# Reshaping an antibody interface against ClpS

The starting design is an antibody Fv modelled against the bacterial ATP-dependent Clp protease adaptor ClpS, on a largely helical surface.

Target sequence: MEKINPEELEDQEVEYSGGTDIPARVILFDDEWHTFEQVTEQIIIAIKCNLQQAESLTWMVHSKGKALVYKGDMGECLKVSEILEEIDLGTRVEY

Starting design: VH: EVKLEESGAELVRPGASVTLSCAASGYTFTDYSMHWVKQPPVGGLEWIGTLLPKSGTTAYNQNFKGRATLTADKSSSTAYMELRSLTSEDSAVYYCTRLMSRKRSRRSFIGLDYWGQGTSVTVSS VL: DIQMTQSPSSLSASLGGKVTITCQSSQDIGKRIGWYQHKPGKGPRLLIHYADKLQPDIPSRFSGSGSGRDYSFSISNLEPEDTATYYCLQNSISSGTFGAGTKLELK

The two are predicted to dock like this:
Amino acid sequence: MEKINPEELEDQEVEYSGGTDIPARVILFDDEWHTFEQVTEQIIIAIKCNLQQAESLTWMVHSKGKALVYKGDMGECLKVSEILEEIDLGTRVEY
Amino acid sequence: EVKLEESGAELVRPGASVTLSCAASGYTFTDYSMHWVKQPPVGGLEWIGTLLPKSGTTAYNQNFKGRATLTADKSSSTAYMELRSLTSEDSAVYYCTRLMSRKRSRRSFIGLDYWGQGTSVTVSS
Amino acid sequence: DIQMTQSPSSLSASLGGKVTITCQSSQDIGKRIGWYQHKPGKGPRLLIHYADKLQPDIPSRFSGSGSGRDYSFSISNLEPEDTATYYCLQNSISSGTFGAGTKLELK
């Protein structure tokens, strides 16, 4: 019988059951209303990253229609989502 | 009409500092990044850096880090570039210019679409 | 930092002719490149943005193409006012690198 890594088993249980070991995530959606600068600046404010990181996320959102911009606990993700939504950006918190 | 009006010519000594200004009008100043470009007397254009006027966030060409500082005054829609520790190699025309960055589902725009008239800086011994 | 290799450094061409200028980037820049005309005593002028998009009021005899790392710019039906230095620029919110420039002279 093959032994399962405890971390892998807990990870599977969290994913399947929505348990405590899966981090929450913030997804940012593209729109037609904001400039690249508006989105990039709001990402910097929300997740405290540098300009190059924020610009990379902005282009990913634009090119793919959405991007994962933050992982953390639920409280952190709700704060990030709230900040992004202050300028009417579309977000979703997943866990 | 978008306009970028730059400050007047500067004659400065080596080792001194200079601050150039760029007054923007005809658009929402905080919605676009402001870029600065050097035109030396001989040779090609050189990108200096960028400023996001709303947050004051900047990035610089490595050749100008530690010598150039980009700032803005949102209330007057004016961008500034300070150059420190000037040498004769800093004698040039300096432009402020706006990055066109609008996004739409059918179009992406990126390019320096409006330019100031340029500020001549002469560093003489 | 991204490097931009622009060729040729100078061109001489006849009125009514066609020229092509190239830029190669050190990495994929995703069409984030513009082409600029620069005449003495004036600020640079954006002609082409996003590799192949013509600016308003720029004649269609100017064109751009390319993707990835390899980009081209052409002027057809050359006119006397086309005498200038032309630059490619890789540019984003956080970065910019000019090519070395191409000086175009008409005979």
């Amino acid at each position: 019988m093959e032994k399962i890594n405890p971390e892998e088993l807990e990870d599977q249980e969290v994913e399947y059951s929505g348990g405590t070991d899966i981090p929450a995530r913030v997804i940012l959606f593209d729109d037609e209303w904001h400039t690249f600068e508006q989105v990039t600046e709001q990402i910097i404010i929300a997740i405290k990253c540098n300009l190059q990181q924020a610009e990379s996320l902005t282009w990913m959102v634009h090119s793919k229609g959405k991007a994962l911009v933050y992982k953390g606990d639920m409280g952190e993700c709700l704060k990030v989502s709230e900040i992004l939504e202050e300028i009417d950006l579309g977000t979703r918190v997943e866990y | 009409e978008v306009k970028l009006e730059e400050s007047g010519a500067e004659l400065v000594r080596p080792g001194a500092s200079v601050t150039l200004s760029c007054a923007a009008s005809g658009y929402t100043f905080t919605d676009y990044s402001m870029h600065w470009v050097k035109q030396p007397p001989v040779g090609g254009l050189e990108w200096i850096g960028t400023l996001l006027p709303k947050s004051g966030t900047t990035a610089y060409n490595q050749n100008f880090k530690g010598r150039a500082t980009l700032t803005a005054d949102k209330s007057s829609s004016t961008a500034y570039m300070e150059l420190r520790s000037l040498t004769s190699e800093d004698s040039a025309v300096y432009y402020c210019t706006r990055l066109m960055s609008r996004k739409r589902s059918r179009r992406s725009f990126i390019g320096l679409d409006y330019w100031g008239q340029g500020t001549s800086v002469t560093v003489s011994s | 930092d991204i490097q931009m290799t622009q060729s040729p450094s100078s061109l001489s061409a006849s009125l009514g002719g066609k020229v092509t200028i190239t830029c190669q980037s050190s990495q994929d820049i995703g069409k984030r490149i513009g082409w600029y005309q620069h005449k003495p005593g004036k600020g640079p002028r954006l002609l082409i943005h996003y590799a192949d998009k013509l600016q308003p009021d720029i004649p269609s005899r100017f064109s751009g193409s390319g993707s990835g790392r390899d980009y081209s710019f052409s002027i057809s039906n050359l006119e006397p006012e086309d005498t200038a230095t032309y630059y490619c620029l890789q540019n984003s919110i956080s970065s910019g690198t000019f090519g070395a420039g191409t000086k175009l002279e008409l005979k």

All structures and binding changes here are computed predictions, not laboratory observations. Numbering is sequential along each chain. Antibody residues are marked VH or VL, and unmarked residues belong to the target.

VH S33 and VH S101 hydrogen-bond to E37, VH S55 to E41, and VL CDR3 to E55. VH K103 forms salt bridges with target D30 and D31. Among these acids lie the hydrophobic F36, L51 and W59, contacted by both chains. Each step makes several substitutions in the current lead, the best design so far, and is compared with it.

## The VH loops around E37 and E41

Step 1 tries VH S33A + VH L52W + VH S108G. VH S33 bonds to E37, VH L52 rests on E37 and E41, and VH S108 bonds to H62. With these applied, predicted binding is greatly reduced. No reliable pose emerges, so the loss of the serine hydroxyls is only a possible cause.

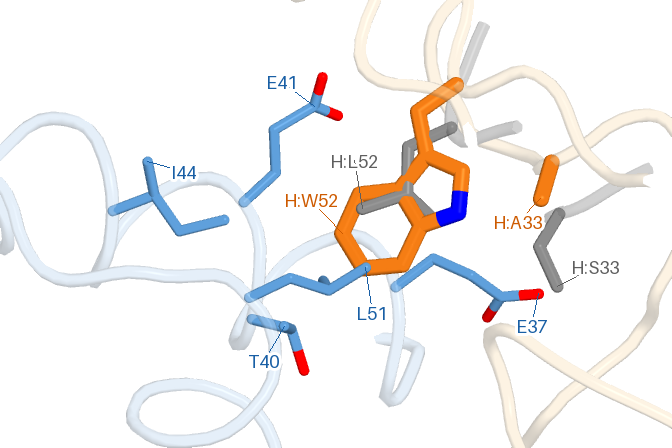
VH L52W and VH S33A near E37, E41 and L51, with old side chains gray, new ones orange and target residues blue. In every panel, a dashed line is a polar contact in that particular model; a bond that most other predictions lack is treated as absent in the text.

Step 2 tries VH Y32Q + VH K54R + VH G56S. The tyrosine grazes E37, the lysine lies against E41, and the glycine just reaches E41. Here's the takeaway: predicted binding improves, and this becomes the current lead. VH R54 adds a salt bridge to E41 and a hydrogen bond to Q42, while VH Q32 and VH S56 make little or no contact. Arginine's broad, charged tip may outweigh the loss of VH S101's backbone bond to F36 and VH I110's contact with W59, though its effect is not isolated.

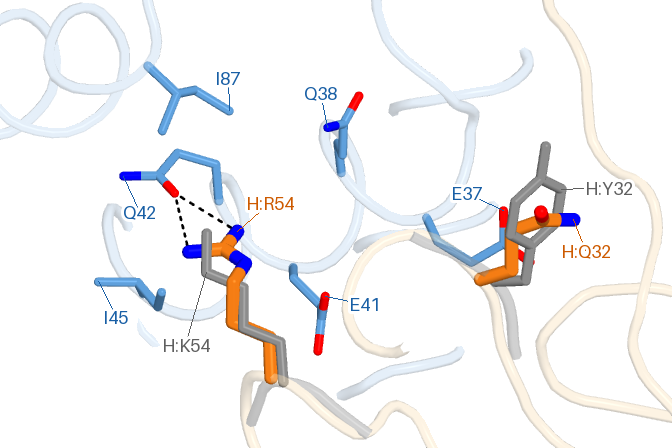
VH K54R and VH Y32Q near E37, E41 and Q42.

Step 3 makes VH D31N + VH S33G + VH S101G. The aspartate bonds to T35 and Q38, and both serines bond to E37. Modelled binding under these substitutions is impaired. VH N31 keeps its predecessor's bonds, but the glycines hardly reach the target, probably leaving the E37 carboxylate short of partners.

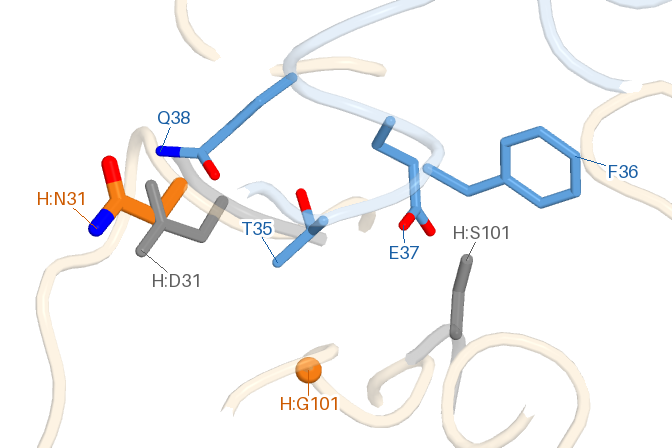
VH D31N and VH S101G near T35, E37 and Q38.

## Across both chains, from L51 to H62

Step 4 combines VH L52I + VH R102S + VL S94K. The leucine contacts E37, E41 and L51, the arginine brushes F36, and the serine bonds to E55. With these in place, binding is expected to fall sharply. The complex cannot be placed reliably; perhaps lysine is too long for the serine's spot, despite its complementary charge.

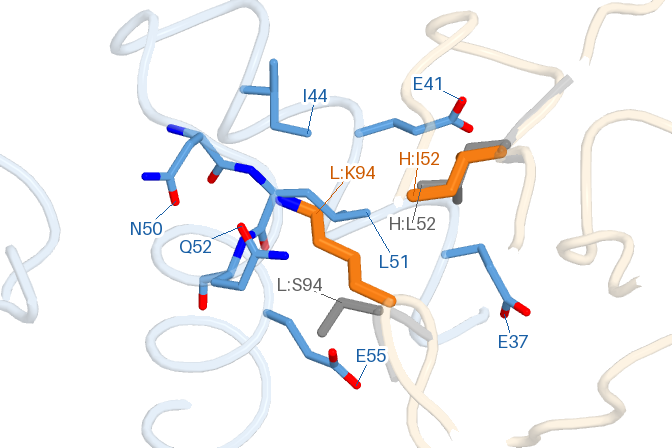
VL S94K and VH L52I, overlaid on the earlier pose, near E41, L51 and E55.

Step 5 tries VH S33K + VH K103M + VL S94K. The serines bond to E37 and E55 respectively, and the lysine pairs with target D30 and D31. The takeaway: predicted binding deteriorates badly. The pose is uncertain, but methionine cannot form salt bridges, and the new lysines may crowd sites suited to serine.

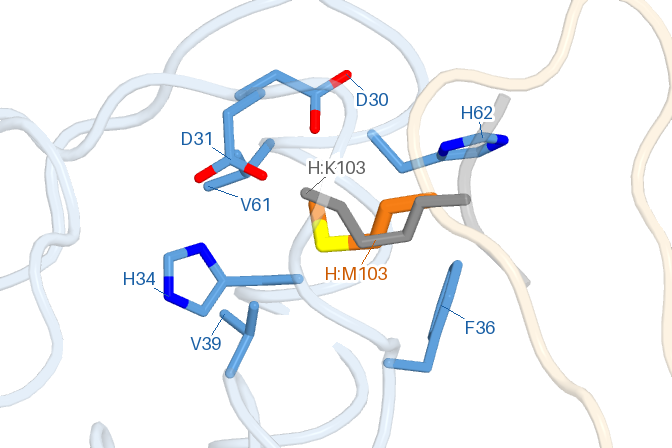
VH K103M near target D30, D31, F36 and H62.

Step 6 makes VH S55T + VH T57L + VH R102V. The serine bonds to E41, the threonine meets L51, and the arginine skims F36. Computed binding under this set is roughly preserved, and the current lead stays. VH T55 retains the E41 bonds, plausibly because it keeps a hydroxyl, while VH L57 trades L51 for I44.

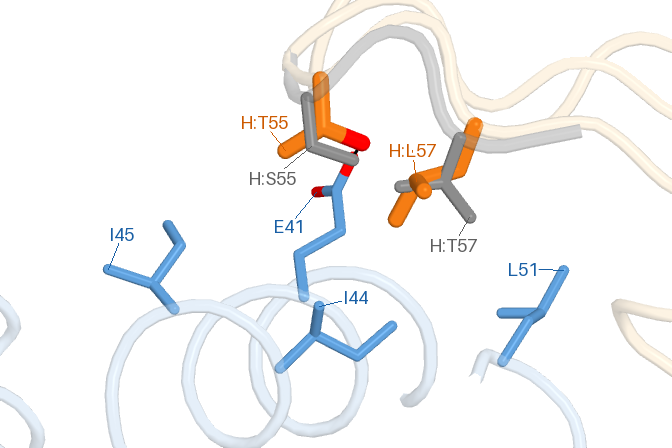
VH S55T and VH T57L near E41, I44 and L51.

## The face bearing F36, E55 and W59

Step 7 tries VH S101F + VH S108N + VL R32H. VH S101 bonds to E37 and VH S108 to H62, while VL R32 lies on W59. With these applied, predicted binding is much reduced. VH F101 still meets F36 and VL H32 meets W59, but VH F101 cannot bond to E37 and VH N108 has no lasting contact. Those losses may explain the drop.

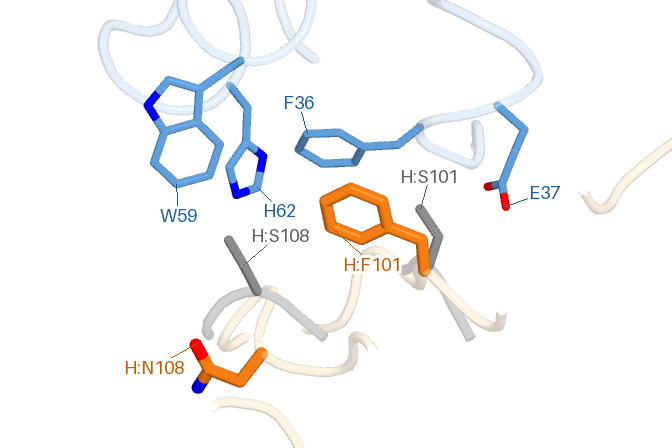
VH S101F and VH S108N near F36, E37, W59 and H62.

Step 8 combines VL R32K + VL I93E + VL S94R. The arginine contacts W59, the isoleucine sits against F36, E37 and E55, and the serine bonds to E55. The upshot: modelled binding deteriorates steeply. There is no dependable structure, though a glutamate between target acids would likely be repelled.

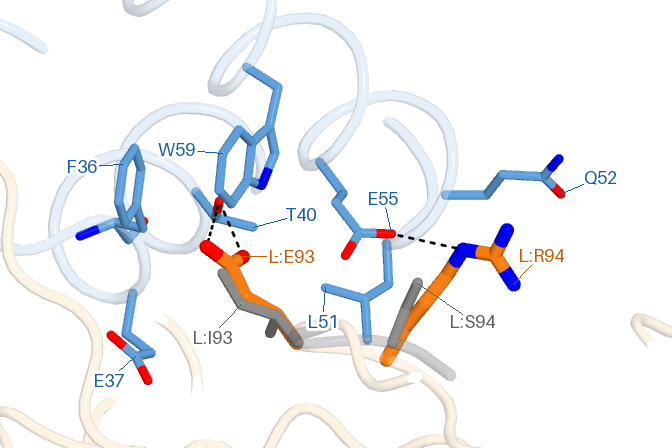
VL I93E and VL S94R near F36, E37 and E55.

Step 9 makes VH S108Y + VH G111A + VL R32L. The serine bonds to H62 and, like the arginine, touches W59; the glycine has no stable contact. Predicted binding under these substitutions is improved, and they join the current lead. VH Y108 spreads across F36, W59 and H62, VL L32 keeps the W59 contact, and VH A111 stays off the target. VL I93 gains T40 and L51, although VH D31 loses its bonds to T35 and Q38. Fuller coverage of the aromatic patch is a plausible reason, but the credit belongs to the whole set.

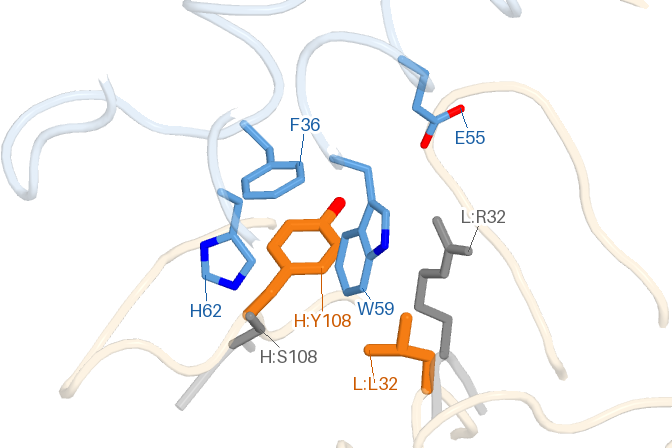
VH S108Y and VL R32L near F36, W59 and H62.

## L51 and the surrounding glutamates

Step 10 tries VH T50W + VH L52Y + VH T57W. All three original residues reach L51, VH T50 only faintly; VH L52 also meets E41, and VH T57 meets I44. With these applied, binding is expected to be far weaker. No trustworthy pose results, possibly because three aromatics overcrowd this surface.

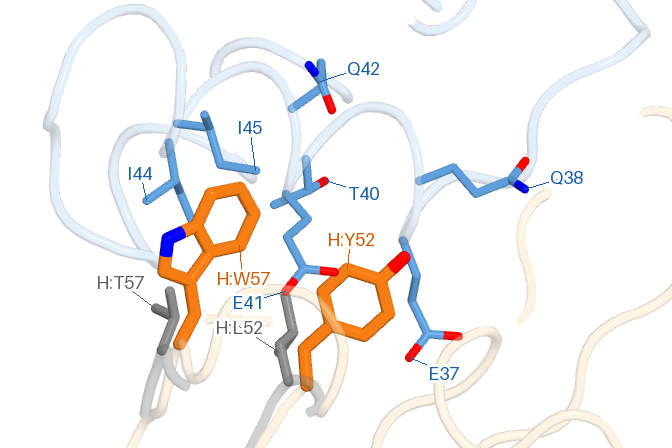
VH T57W and VH L52Y, overlaid on the earlier pose, near E37, E41 and I44.

Step 11 combines VH S33E + VH S55V + VL I93Y. The serines bond to E37 and E41 respectively, and the isoleucine nestles among F36, E37, T40, L51 and E55. Here's the takeaway: predicted binding deteriorates greatly. The pose shifts, VH E33 leaves E37, VH V55 gains hydrophobic contacts but loses its E41 bonds, and VL Y93 misses T40 and L51. Charge repulsion and missing hydroxyls probably contribute.

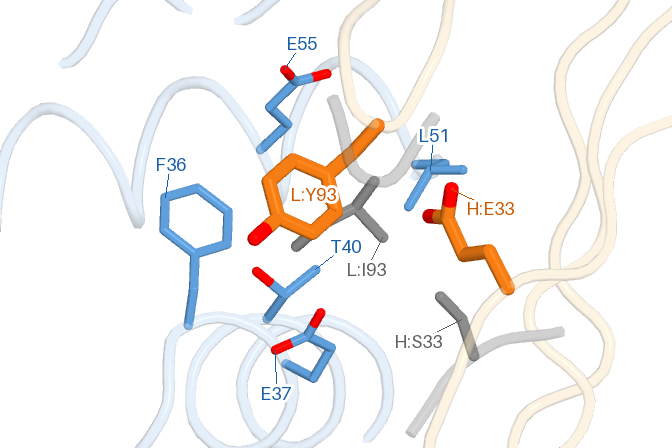
VL I93Y and VH S33E near F36, E37, L51 and E55.

Step 12 makes VH T30Y + VH S101L + VL S92R. The threonine grazes E41, while the serines bond to E37 and E55 respectively. Modelled binding under this set is severely impaired. Without a credible pose, one can only suspect that bulky side chains disrupt these close polar contacts.

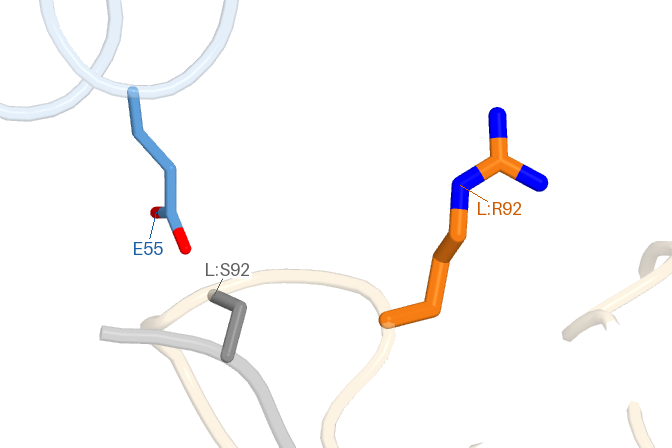
VL S92R, overlaid on the earlier pose, beside E55.

## The CDR3 loops

Step 13 tries VH S101G + VH R106I + VH Y108F. The serine bonds to E37, the arginine brushes E32 and H62, and the tyrosine covers F36, W59 and H62. With these applied, predicted binding is reduced. VH G101 lacks the E37 bond, VH F108 loses W59, and VH K103 gives up F36, H62 and its bond to the backbone of target D31. Either missing hydroxyl could matter.

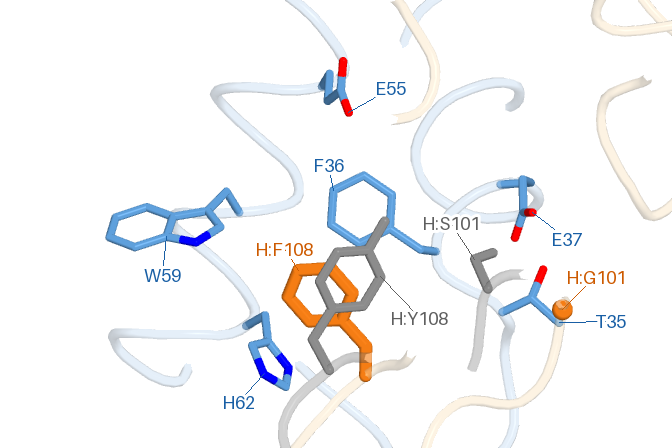
VH Y108F and VH S101G near F36, E37, W59 and H62.

Step 14 combines VH L99F + VL S92Q + VL I93P. The leucine rests on E37, and both VL residues bond to E55, the isoleucine through its backbone. The upshot: computed binding deteriorates sharply. VH F99 still meets E37, but VH S33 stops bonding to it, and neither new VL residue bonds to E55. Proline lacks a backbone NH, which likely explains part of the loss.

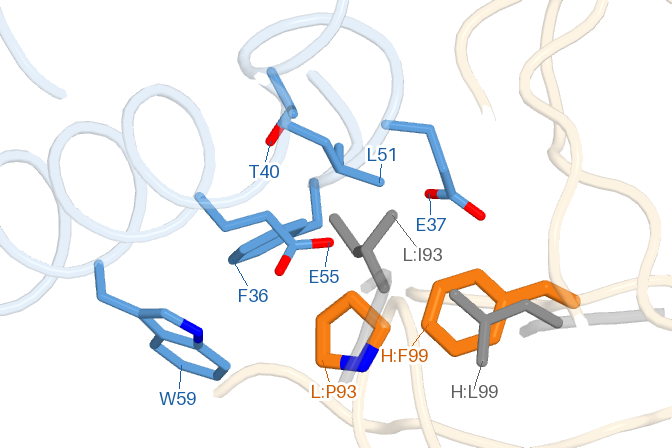
VL I93P and VH L99F near F36, E37, E55 and W59.

Step 15 makes VH S33I + VH Y108F + VL S94I. The serines bond to E37 and E55 respectively, and the tyrosine spans the aromatic patch. Predicted binding under these substitutions is heavily impaired. The isoleucines touch the glutamates without hydrogen-bonding, and VH F108 keeps only F36. Nonpolar contact appears a poor replacement for bonds to a carboxylate.

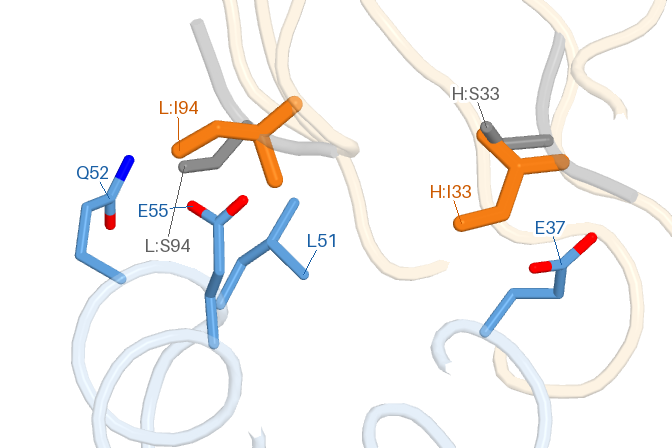
VL S94I and VH S33I near E37, L51 and E55.

## VH L52 and its surroundings

Step 16 tries VH L52W + VH S105G + VH Y108F. The leucine contacts E41 and L51, the serine skims E32, and the tyrosine covers the aromatic patch. With these applied, binding is expected to weaken. VH W52 contacts more of the target and bonds to the E37 backbone, but VH S33 loses its E37 bonds and VH F108 misses H62. The large ring may gain its contacts at the serine's expense.

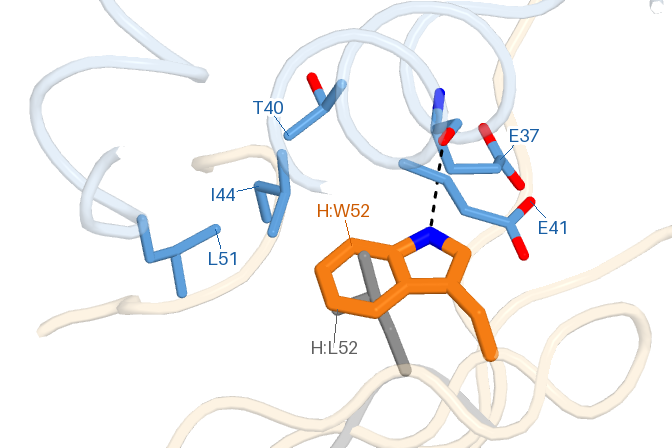
VH L52W near E37, E41, I44 and L51.

Step 17 combines VH D31N + VH Q32V + VH L52I. The aspartate and glutamine only graze E37, while the leucine meets E41 and L51. The takeaway: predicted binding deteriorates greatly. VH I52 loses L51 and the other contacts are unchanged, which hardly explains so large a drop.

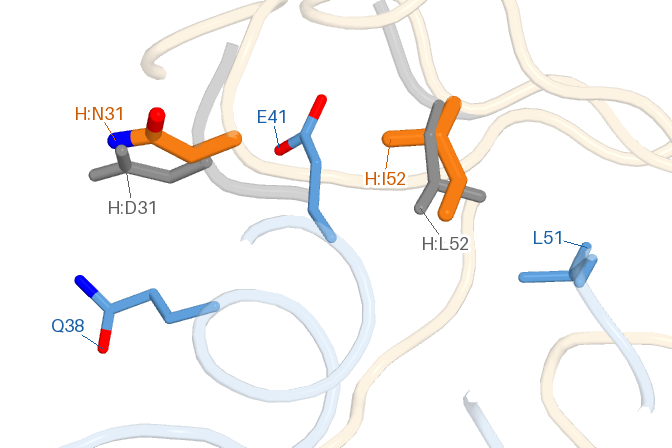
VH L52I and VH D31N near Q38, E41 and L51.

## The whole interface

The best design comes from step 9 and is predicted to bind far better than the start, with a confidently modelled interface. It carries VH Y32Q + VH K54R + VH G56S + VH S108Y + VH G111A + VL R32L.

Final design: VH: EVKLEESGAELVRPGASVTLSCAASGYTFTDQSMHWVKQPPVGGLEWIGTLLPRSSTTAYNQNFKGRATLTADKSSSTAYMELRSLTSEDSAVYYCTRLMSRKRSRRYFIALDYWGQGTSVTVSS VL: DIQMTQSPSSLSASLGGKVTITCQSSQDIGKLIGWYQHKPGKGPRLLIHYADKLQPDIPSRFSGSGSGRDYSFSISNLEPEDTATYYCLQNSISSGTFGAGTKLELK

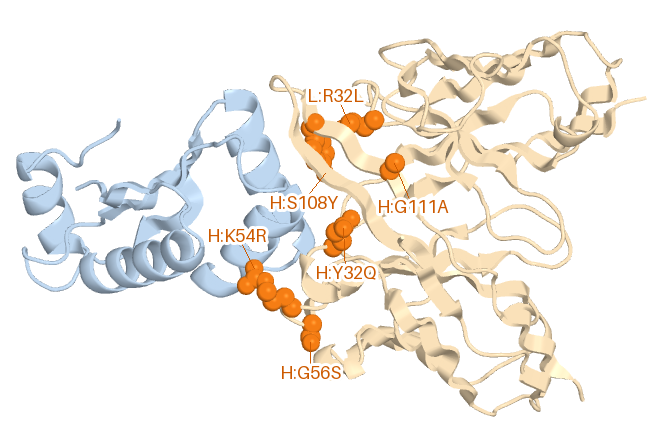
The final complex, with the target pale blue, the binder pale orange and side chains that differ from the start as orange spheres.

The predictions favor small hydrogen-bond donors against the target's glutamates: VH S33 and VH S101 for E37, VH S55 (or threonine) for E41, and VL S92 and VL S94 for E55. They favor long, positive side chains at VH R54, which reaches E41 and Q42, and VH K103, which reaches target D30. For the hydrophobic surface, they favor moderately sized aliphatics at VH L52, VL I93 and VL L32, with VH Y108 across F36, W59 and H62.

Because substitutions always come in groups, each preference is an inference. Still, the predictions argue against removing the hydroxyls that face glutamates, putting acids beside E37, placing proline at VL 93 or loading VH CDR2 with aromatics. Lysine or arginine in those serine sites is also disfavored, however acidic the target looks. Even the conservative VH L52I and VH Y108F appear only in designs predicted to bind more weakly.